# Side chains at the interface of a minibinder and an H-type lectin domain

The target is an H-type lectin domain protein from Tritonibacter.

Target sequence: MEEKEKPQMFMRLSGPRTAISQGDVEVFSEFEEGGEMWTGAGGRERRIHVTFDNAYSAPPAVFVSPSLMDMHNEGAYRAELVAEDITCAGFDVVFRTWSDSRVARVRAAWMAMGEMAYEDDWNID

Starting binder sequence: SLTLDIEGEEVDLSPMSERQLYVLVELARQEIARVEREGRGDSRWARFLRALAREVEAYLAANQ

A model of the two together, with the target as the first chain:
């Protein structure tokens, strides 16, 4: 699908060094193909990389939240959704499930906030 | 809508929803903790983050 990653929003706060980025990304979709997140059991993980459209000068703080979580109604709802490996340029969204949980698809909304010290150098004559 | 004056800089957060403002406070707290662990707790950045979190929290509390 061409909408696997929604366009990112970027907001530079007034003042020298703070920027906020937001986006939404498909972590996985496995119902149609019968993938292991939907058909399997035990510990299972899916990981997708988010690259910031506008990199930070130091690794930002990152928050992730499910924007869509499509789980089978007969199993227990077991889900962990986290940001990992946060750098100036991006981070990984990681979804984990375990035991008999069956998960068809997950999307994650995210927000990052961090420093943009490089910006002051752009205004040099 | 929310527009703040932090250390002489105007910070316009009016595009952000109330839910986004709650997330922003949490992110600011995480950054403050990191900056303090790195020994930069008295930096301009740390002061900005503390003021930002304080002002946004006050706004959110006033709108409950």

Every structure here, and every gain, loss or tie, is a computational estimate rather than a measurement.

## The binder's loop and first helix

Design 1 applies L13W + P15A + L24F to the starting binder. Binder L13 grazes target L13, P15 rests on target M11, and L24 sits against target I20 and M113. What happens to predicted affinity?

Result: It decreases, and the binder cannot be placed on the target with confidence. Larger aromatic rings may crowd the interface, but the three substitutions cannot be judged separately.

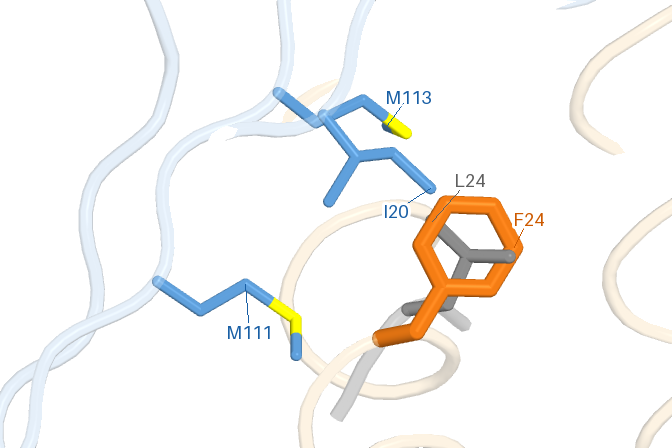
Binder substitution L24F is shown near target I20, M111 and M113, with the old side chain gray, the new one orange and target residues blue. Dashes in these pictures mark polar contacts in a single prediction; the discussion ignores those that don't recur across predictions.

Design 2 makes L13Q + P15I + Q30F in the starting binder. Besides the loop contacts with target L13 and M11, this involves Q30, which brushes target A61 and V62. How does it rank?

Result: It ranks worse, with no reliable binding position. Replacing a leucine and a proline could reshape the loop, though there are no contacts to test that idea.

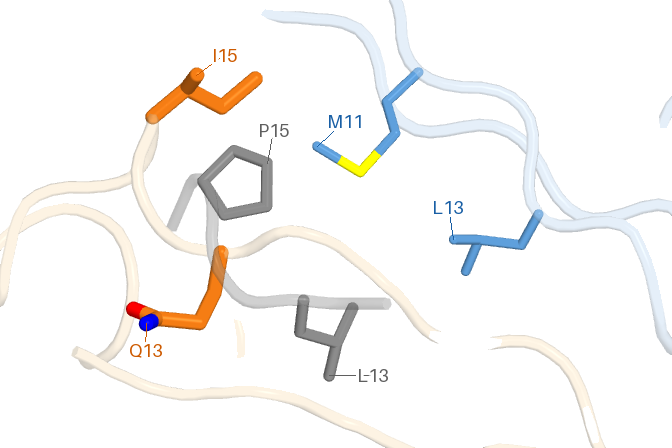
Binder substitutions P15I and L13Q appear with target M11 and L13.

Design 3 is L24N + L49Q. Binder L24 meets target I20 and M113, while L49, in the second helix, only just reaches M113. What do two amides do here?

Result: The modelled interaction gets weaker, and the binder's placement is uncertain. Amides probably find few hydrogen-bond partners among these nonpolar side chains.

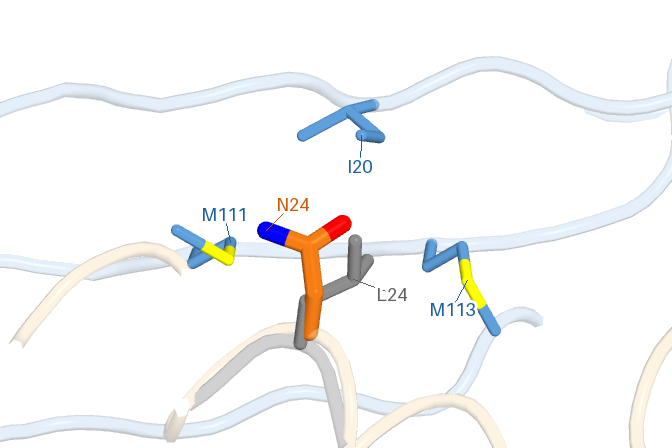
L24N is shown by target I20, M111 and M113, with the variant laid onto the earlier design's pose.

Design 4 combines V11G + L24K + R40Q. Binder V11 touches target L13, L24 lies on target I20 and M113, and R40 forms a salt bridge with target E115. Which way does predicted affinity move?

Result: Predicted affinity is lower, and no dependable arrangement emerges. A lost valine side chain, a charge on a nonpolar patch and a missing ion pair could each contribute. The starting binder remains the best design so far.

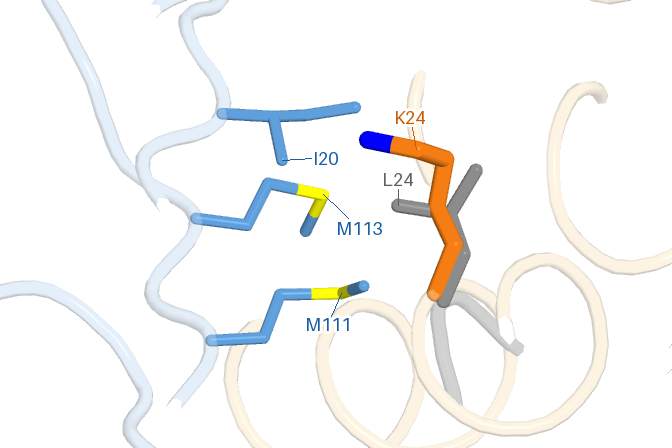
L24K, overlaid on the earlier design's pose, is drawn with target I20, M111 and M113.

## The helices beside target M113 and E115

Design 5 makes the single substitution W45Y. The tryptophan, in the binder's second helix, lies against target T18, G114 and E115. How does tyrosine compare?

Result: Predicted affinity is much higher, and W45Y is carried forward. Y45 keeps T18 and E115 but leaves G114. Binder E9 now meets target S14 and Q30 meets target A61, while V11 loses target L13 and E31 comes close to the like-charged target E115. The smaller ring may let the binder settle more comfortably, although these contacts do not explain so large a gain.

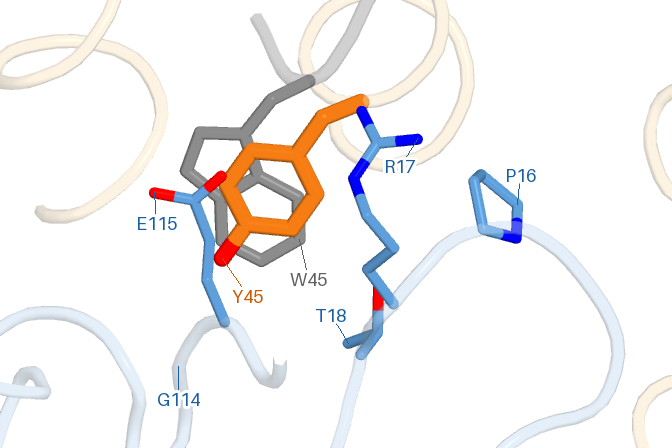
Binder W45Y is shown with target P16, R17, T18, G114 and E115.

Design 6 adds L13I + E31D + R40L to the best design so far. Binder L13 skims target M11 and L13, while E31 sits near target E115, the salt-bridge partner of R40. What is the effect?

Result: The modelled interaction gets much weaker. D31 touches target A61, but neither I13 nor L40 holds a steady contact. Binder L24 loses target M113 and Q30 loses target A61, despite new contacts for E9 and V11. Giving up the salt bridge while keeping an acid at 31 is a plausible cause, though neither is tested alone.

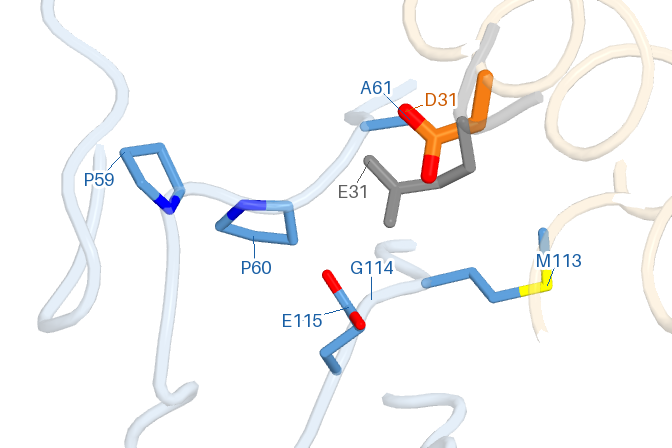
Binder E31D appears among target P59, P60, A61, M113 and E115.

Design 7 is A28K. This alanine in the binder's first helix rests against target M113. How does a lysine fare?

Result: Predicted affinity decreases sharply, and the binder has no trustworthy placement. A likely reason is that lysine brings a charge into a sheltered spot beside the methionine, where it would have to shed water.

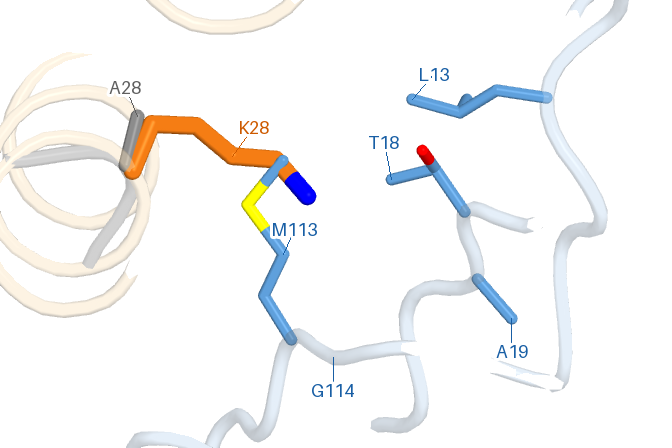
A28K is shown near target T18, M113 and G114, with the variant superimposed on the earlier design's pose.

Design 8 combines P15E + A28R + L49H. Binder P15 contacts target M11, A28 contacts target M113, and L49 lightly touches that same M113. Where does it rank?

Result: It ranks far worse, and its position on the target is unresolved. Arginine at 28 may share lysine's difficulty, but the other two substitutions could also matter. The best design so far still carries only W45Y.

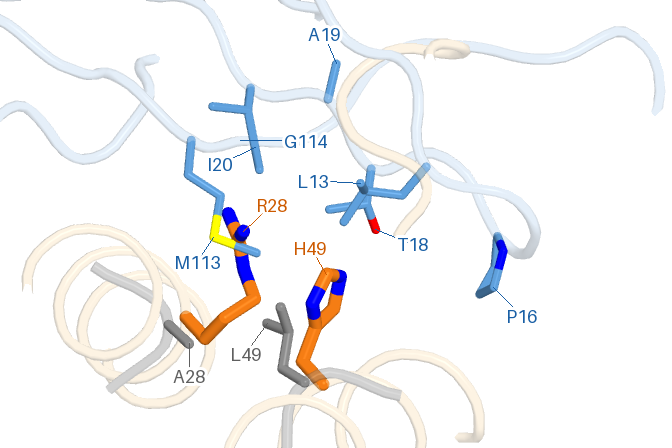
A28R and L49H, laid onto the earlier design's pose, are drawn with target T18, I20 and M113.

## The target's strand surface and neighbouring loop

Design 9 tries L27M. Binder L27 spans two target strands, touching A61, V62, M111, A112 and M113. What does another nonpolar side chain do?

Result: Predicted affinity is lower. M27 covers much the same patch, exchanging V62 for F63, but binder M16 loses target M111 and Q30 loses target A61. Leucine's compact, branched shape probably fits better than a flexible, unbranched chain.

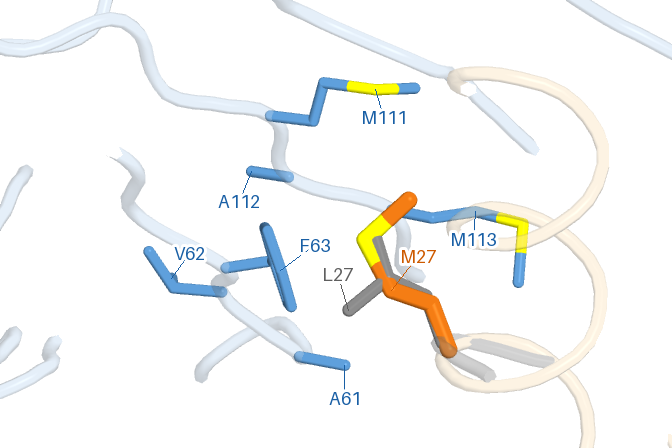
Binder L27M is shown against target A61, V62, F63, M111, A112 and M113.

Design 10 is F48Y. The binder's phenylalanine lies against target L13, P16 and T18. Does an added hydroxyl matter?

Result: Predicted affinity is about the same, and the substitution is not kept. Y48 touches the same residues, and binder L49 settles against target M113. The ring seems to do the work, with no hydrogen bond to the target appearing for the hydroxyl.

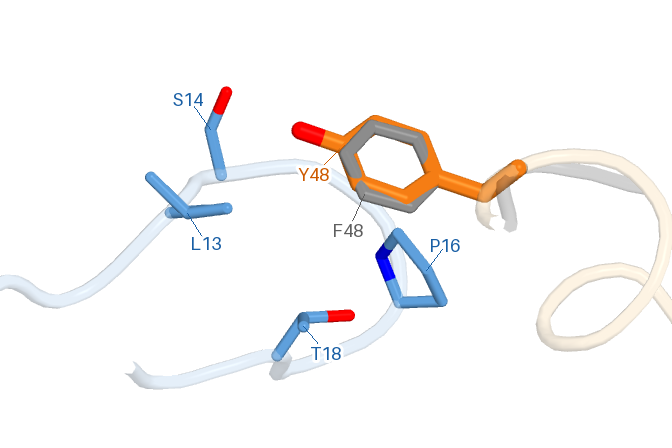
Binder F48Y appears beside target L13, S14, P16 and T18.

Design 11 makes L24V + L27Q + F48E. Binder L24 covers target I20 and M113, L27 covers the patch around target A61 and M113, and F48 covers target L13, P16 and T18. How does the modelled interaction respond?

Result: It gets much weaker, and no convincing complex is predicted. Shrinking one hydrophobic contact while making two others polar or charged probably removes too much nonpolar surface, though the share of each is unknown.

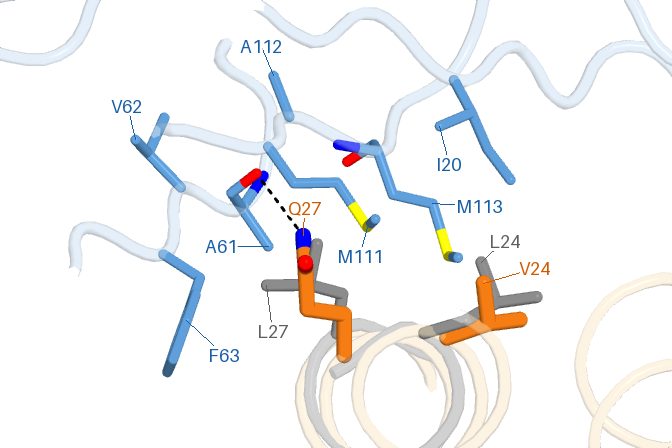
Binder L27Q and L24V are shown with target I20, A61, F63, M111 and M113.

Design 12 is L27A, replacing the binder leucine that touches target A61, V62 and M111 through M113. What follows from a shorter side chain?

Result: Predicted affinity decreases. A27 reaches only target F63 and M113, and new contacts from binder Q20 to target Q22 and from E26 to target F63 do not compensate. Together with L27M, this suggests that the site needs both the bulk and the shape of leucine.

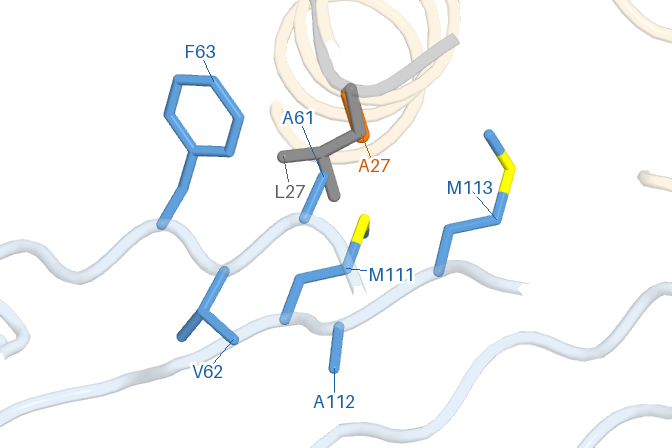
Binder L27A is drawn facing target A61, V62, F63, M111, A112 and M113.

Design 13 tries A28M, at the binder alanine that rests on target M113. How does methionine rank?

Result: It ranks about level with the best design so far, so alanine stays. M28 keeps the contact with M113, which binder L49 now shares. Since a long neutral chain is tolerated, lysine's trouble here more likely comes from charge than from length.

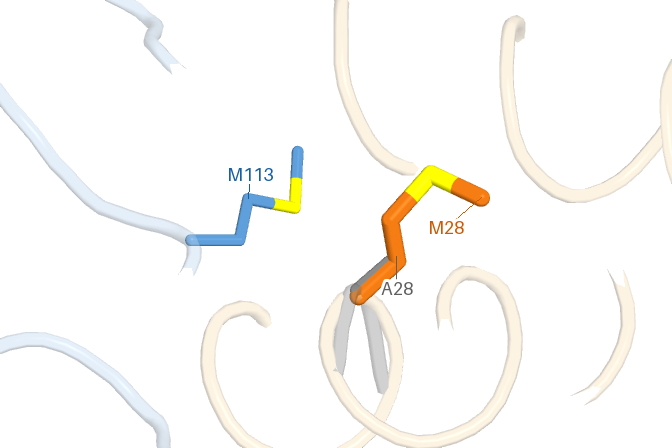
Binder A28M is shown next to target M113.

Design 14 pairs E10K + L27M. Binder E10, in the second strand, makes only glancing contact with target S14, and L27 sits on target A61, V62 and M111 through M113. What is predicted for the pair?

Result: The modelled interaction gets weaker. K10 forms a backbone hydrogen bond with S14, while M27 loses V62. L27M also ranks worse alone, so it may account for the decline, and E10K evidently does not rescue it.

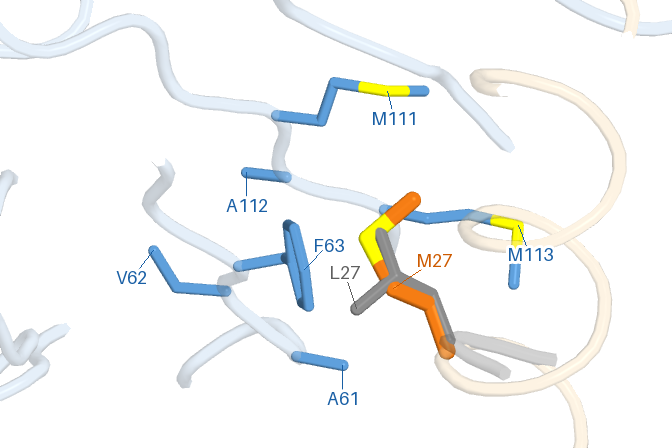
Binder L27M appears with target A61, V62, M111, A112 and M113.

## Around target S14, P59, M11 and I20

Design 15 makes E10P + E31Q. Binder E10 brushes target S14, and E31 lies near the negative charge of target E115. What happens when both acids are replaced?

Result: Predicted affinity increases, and both substitutions join W45Y. P10 makes a backbone hydrogen bond with target S14, and Q31 hydrogen-bonds to the backbone of target P59 while touching P60. Binder Y45 regains target G114, and L49 closes on target M113. Trading charge repulsion for a hydrogen bond at 31 is a plausible explanation, but proline may also help by stiffening the backbone.

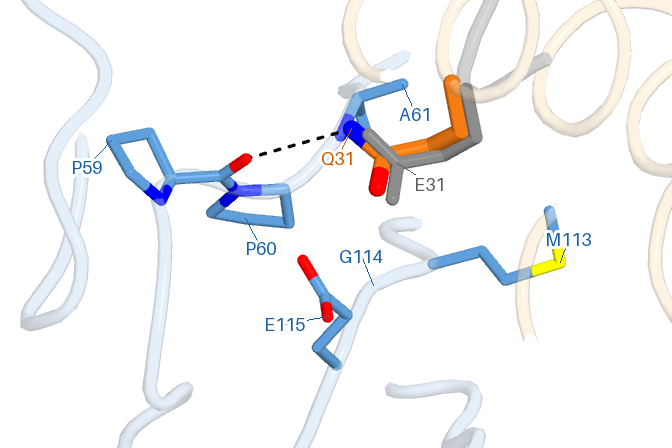
Binder E31Q is shown with target P59, P60, A61 and E115.

Design 16 adds P15K + M16L + L49A. In the best design so far, binder P15 touches target M11, M16 touches target M111, and L49 touches target M113. How does this combination rank?

Result: It ranks better, and all three are kept. K15 still meets M11, presumably through its carbon chain, L16 reaches both M11 and M111, and A49 only skims M113. Binder L24 gains target M111, A28 gains target M113 and F48 gains target G15. The smaller residue at 49 may let its neighbours sit closer, but no single substitution can take the credit.

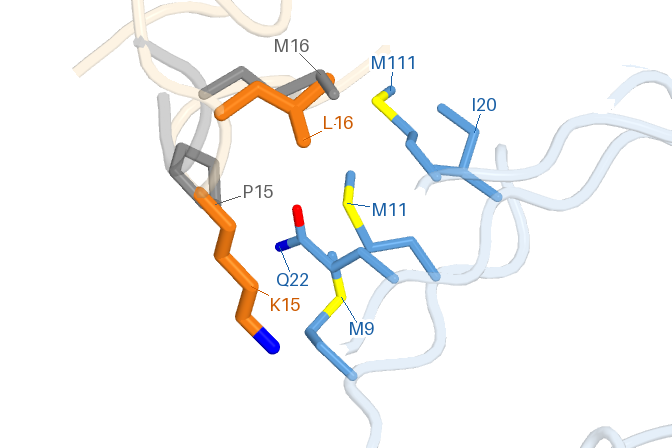
Binder M16L and P15K are drawn near target M9, M11, I20 and M111.

Design 17 makes L24F on its own. Binder L24 now lies against target I20, M111 and M113. How does an aromatic ring compare?

Result: Predicted affinity is lower, so leucine stays. F24 touches the same residues, and binder E9 and L13 gain contacts with target G15 and L13, respectively. However, binder K15 loses target M11 and L52 loses target M113. The rigid, larger ring may nudge neighbouring side chains out of place.

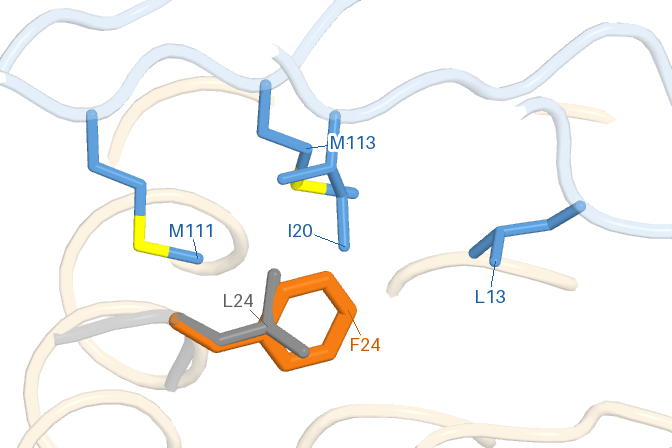
Binder L24F is shown with target L13, I20, M111 and M113.

## What this target wants from a binder

The best overall is design 16, carrying E10P + P15K + M16L + E31Q + W45Y + L49A. It ranks far better than the starting binder, and its interface is predicted with confidence.

Final binder sequence: SLTLDIEGEPVDLSKLSERQLYVLVELARQQIARVEREGRGDSRYARFARALAREVEAYLAANQ

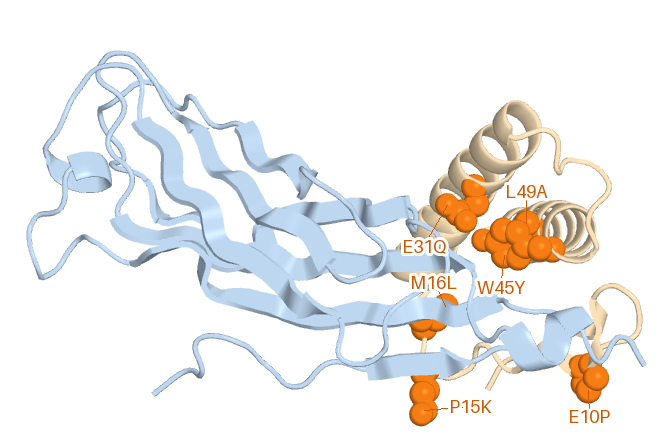
The final complex is shown with the target pale blue, the binder pale orange and the side chains that differ from the start as orange spheres.

The predictions favor a closely fitted nonpolar centre. Binder L16, V23, L24, L27, A28 and L52 cover the target surface formed by M11, I20, A61 through F63, and M111 through M113. Leucine ranks above phenylalanine at 24, and above methionine or alanine at 27. Position 28 accepts alanine or methionine.

Beside this centre, the predictions favor aromatic rings. Tyrosine at binder position 45, against target T18, G114 and E115, gives the largest gain from a single substitution. Phenylalanine and tyrosine serve about equally at 48, against target L13, P16 and T18.

At the rim, the best model pairs binder R40 with target E115, and has hydrogen bonds from binder Q31 to the target P59 backbone, R19 to target S65, Q20 to target Q22, and the P10 backbone to target S14. None of these is tested in isolation.

The predictions argue against a positive charge at binder position 28 and against changing the size or shape of the leucines at 24 and 27. Less firmly, because the evidence comes from combined substitutions, they also discourage polar side chains at 24 and 27, an acid at 31 or 48, and giving up the arginine at 40.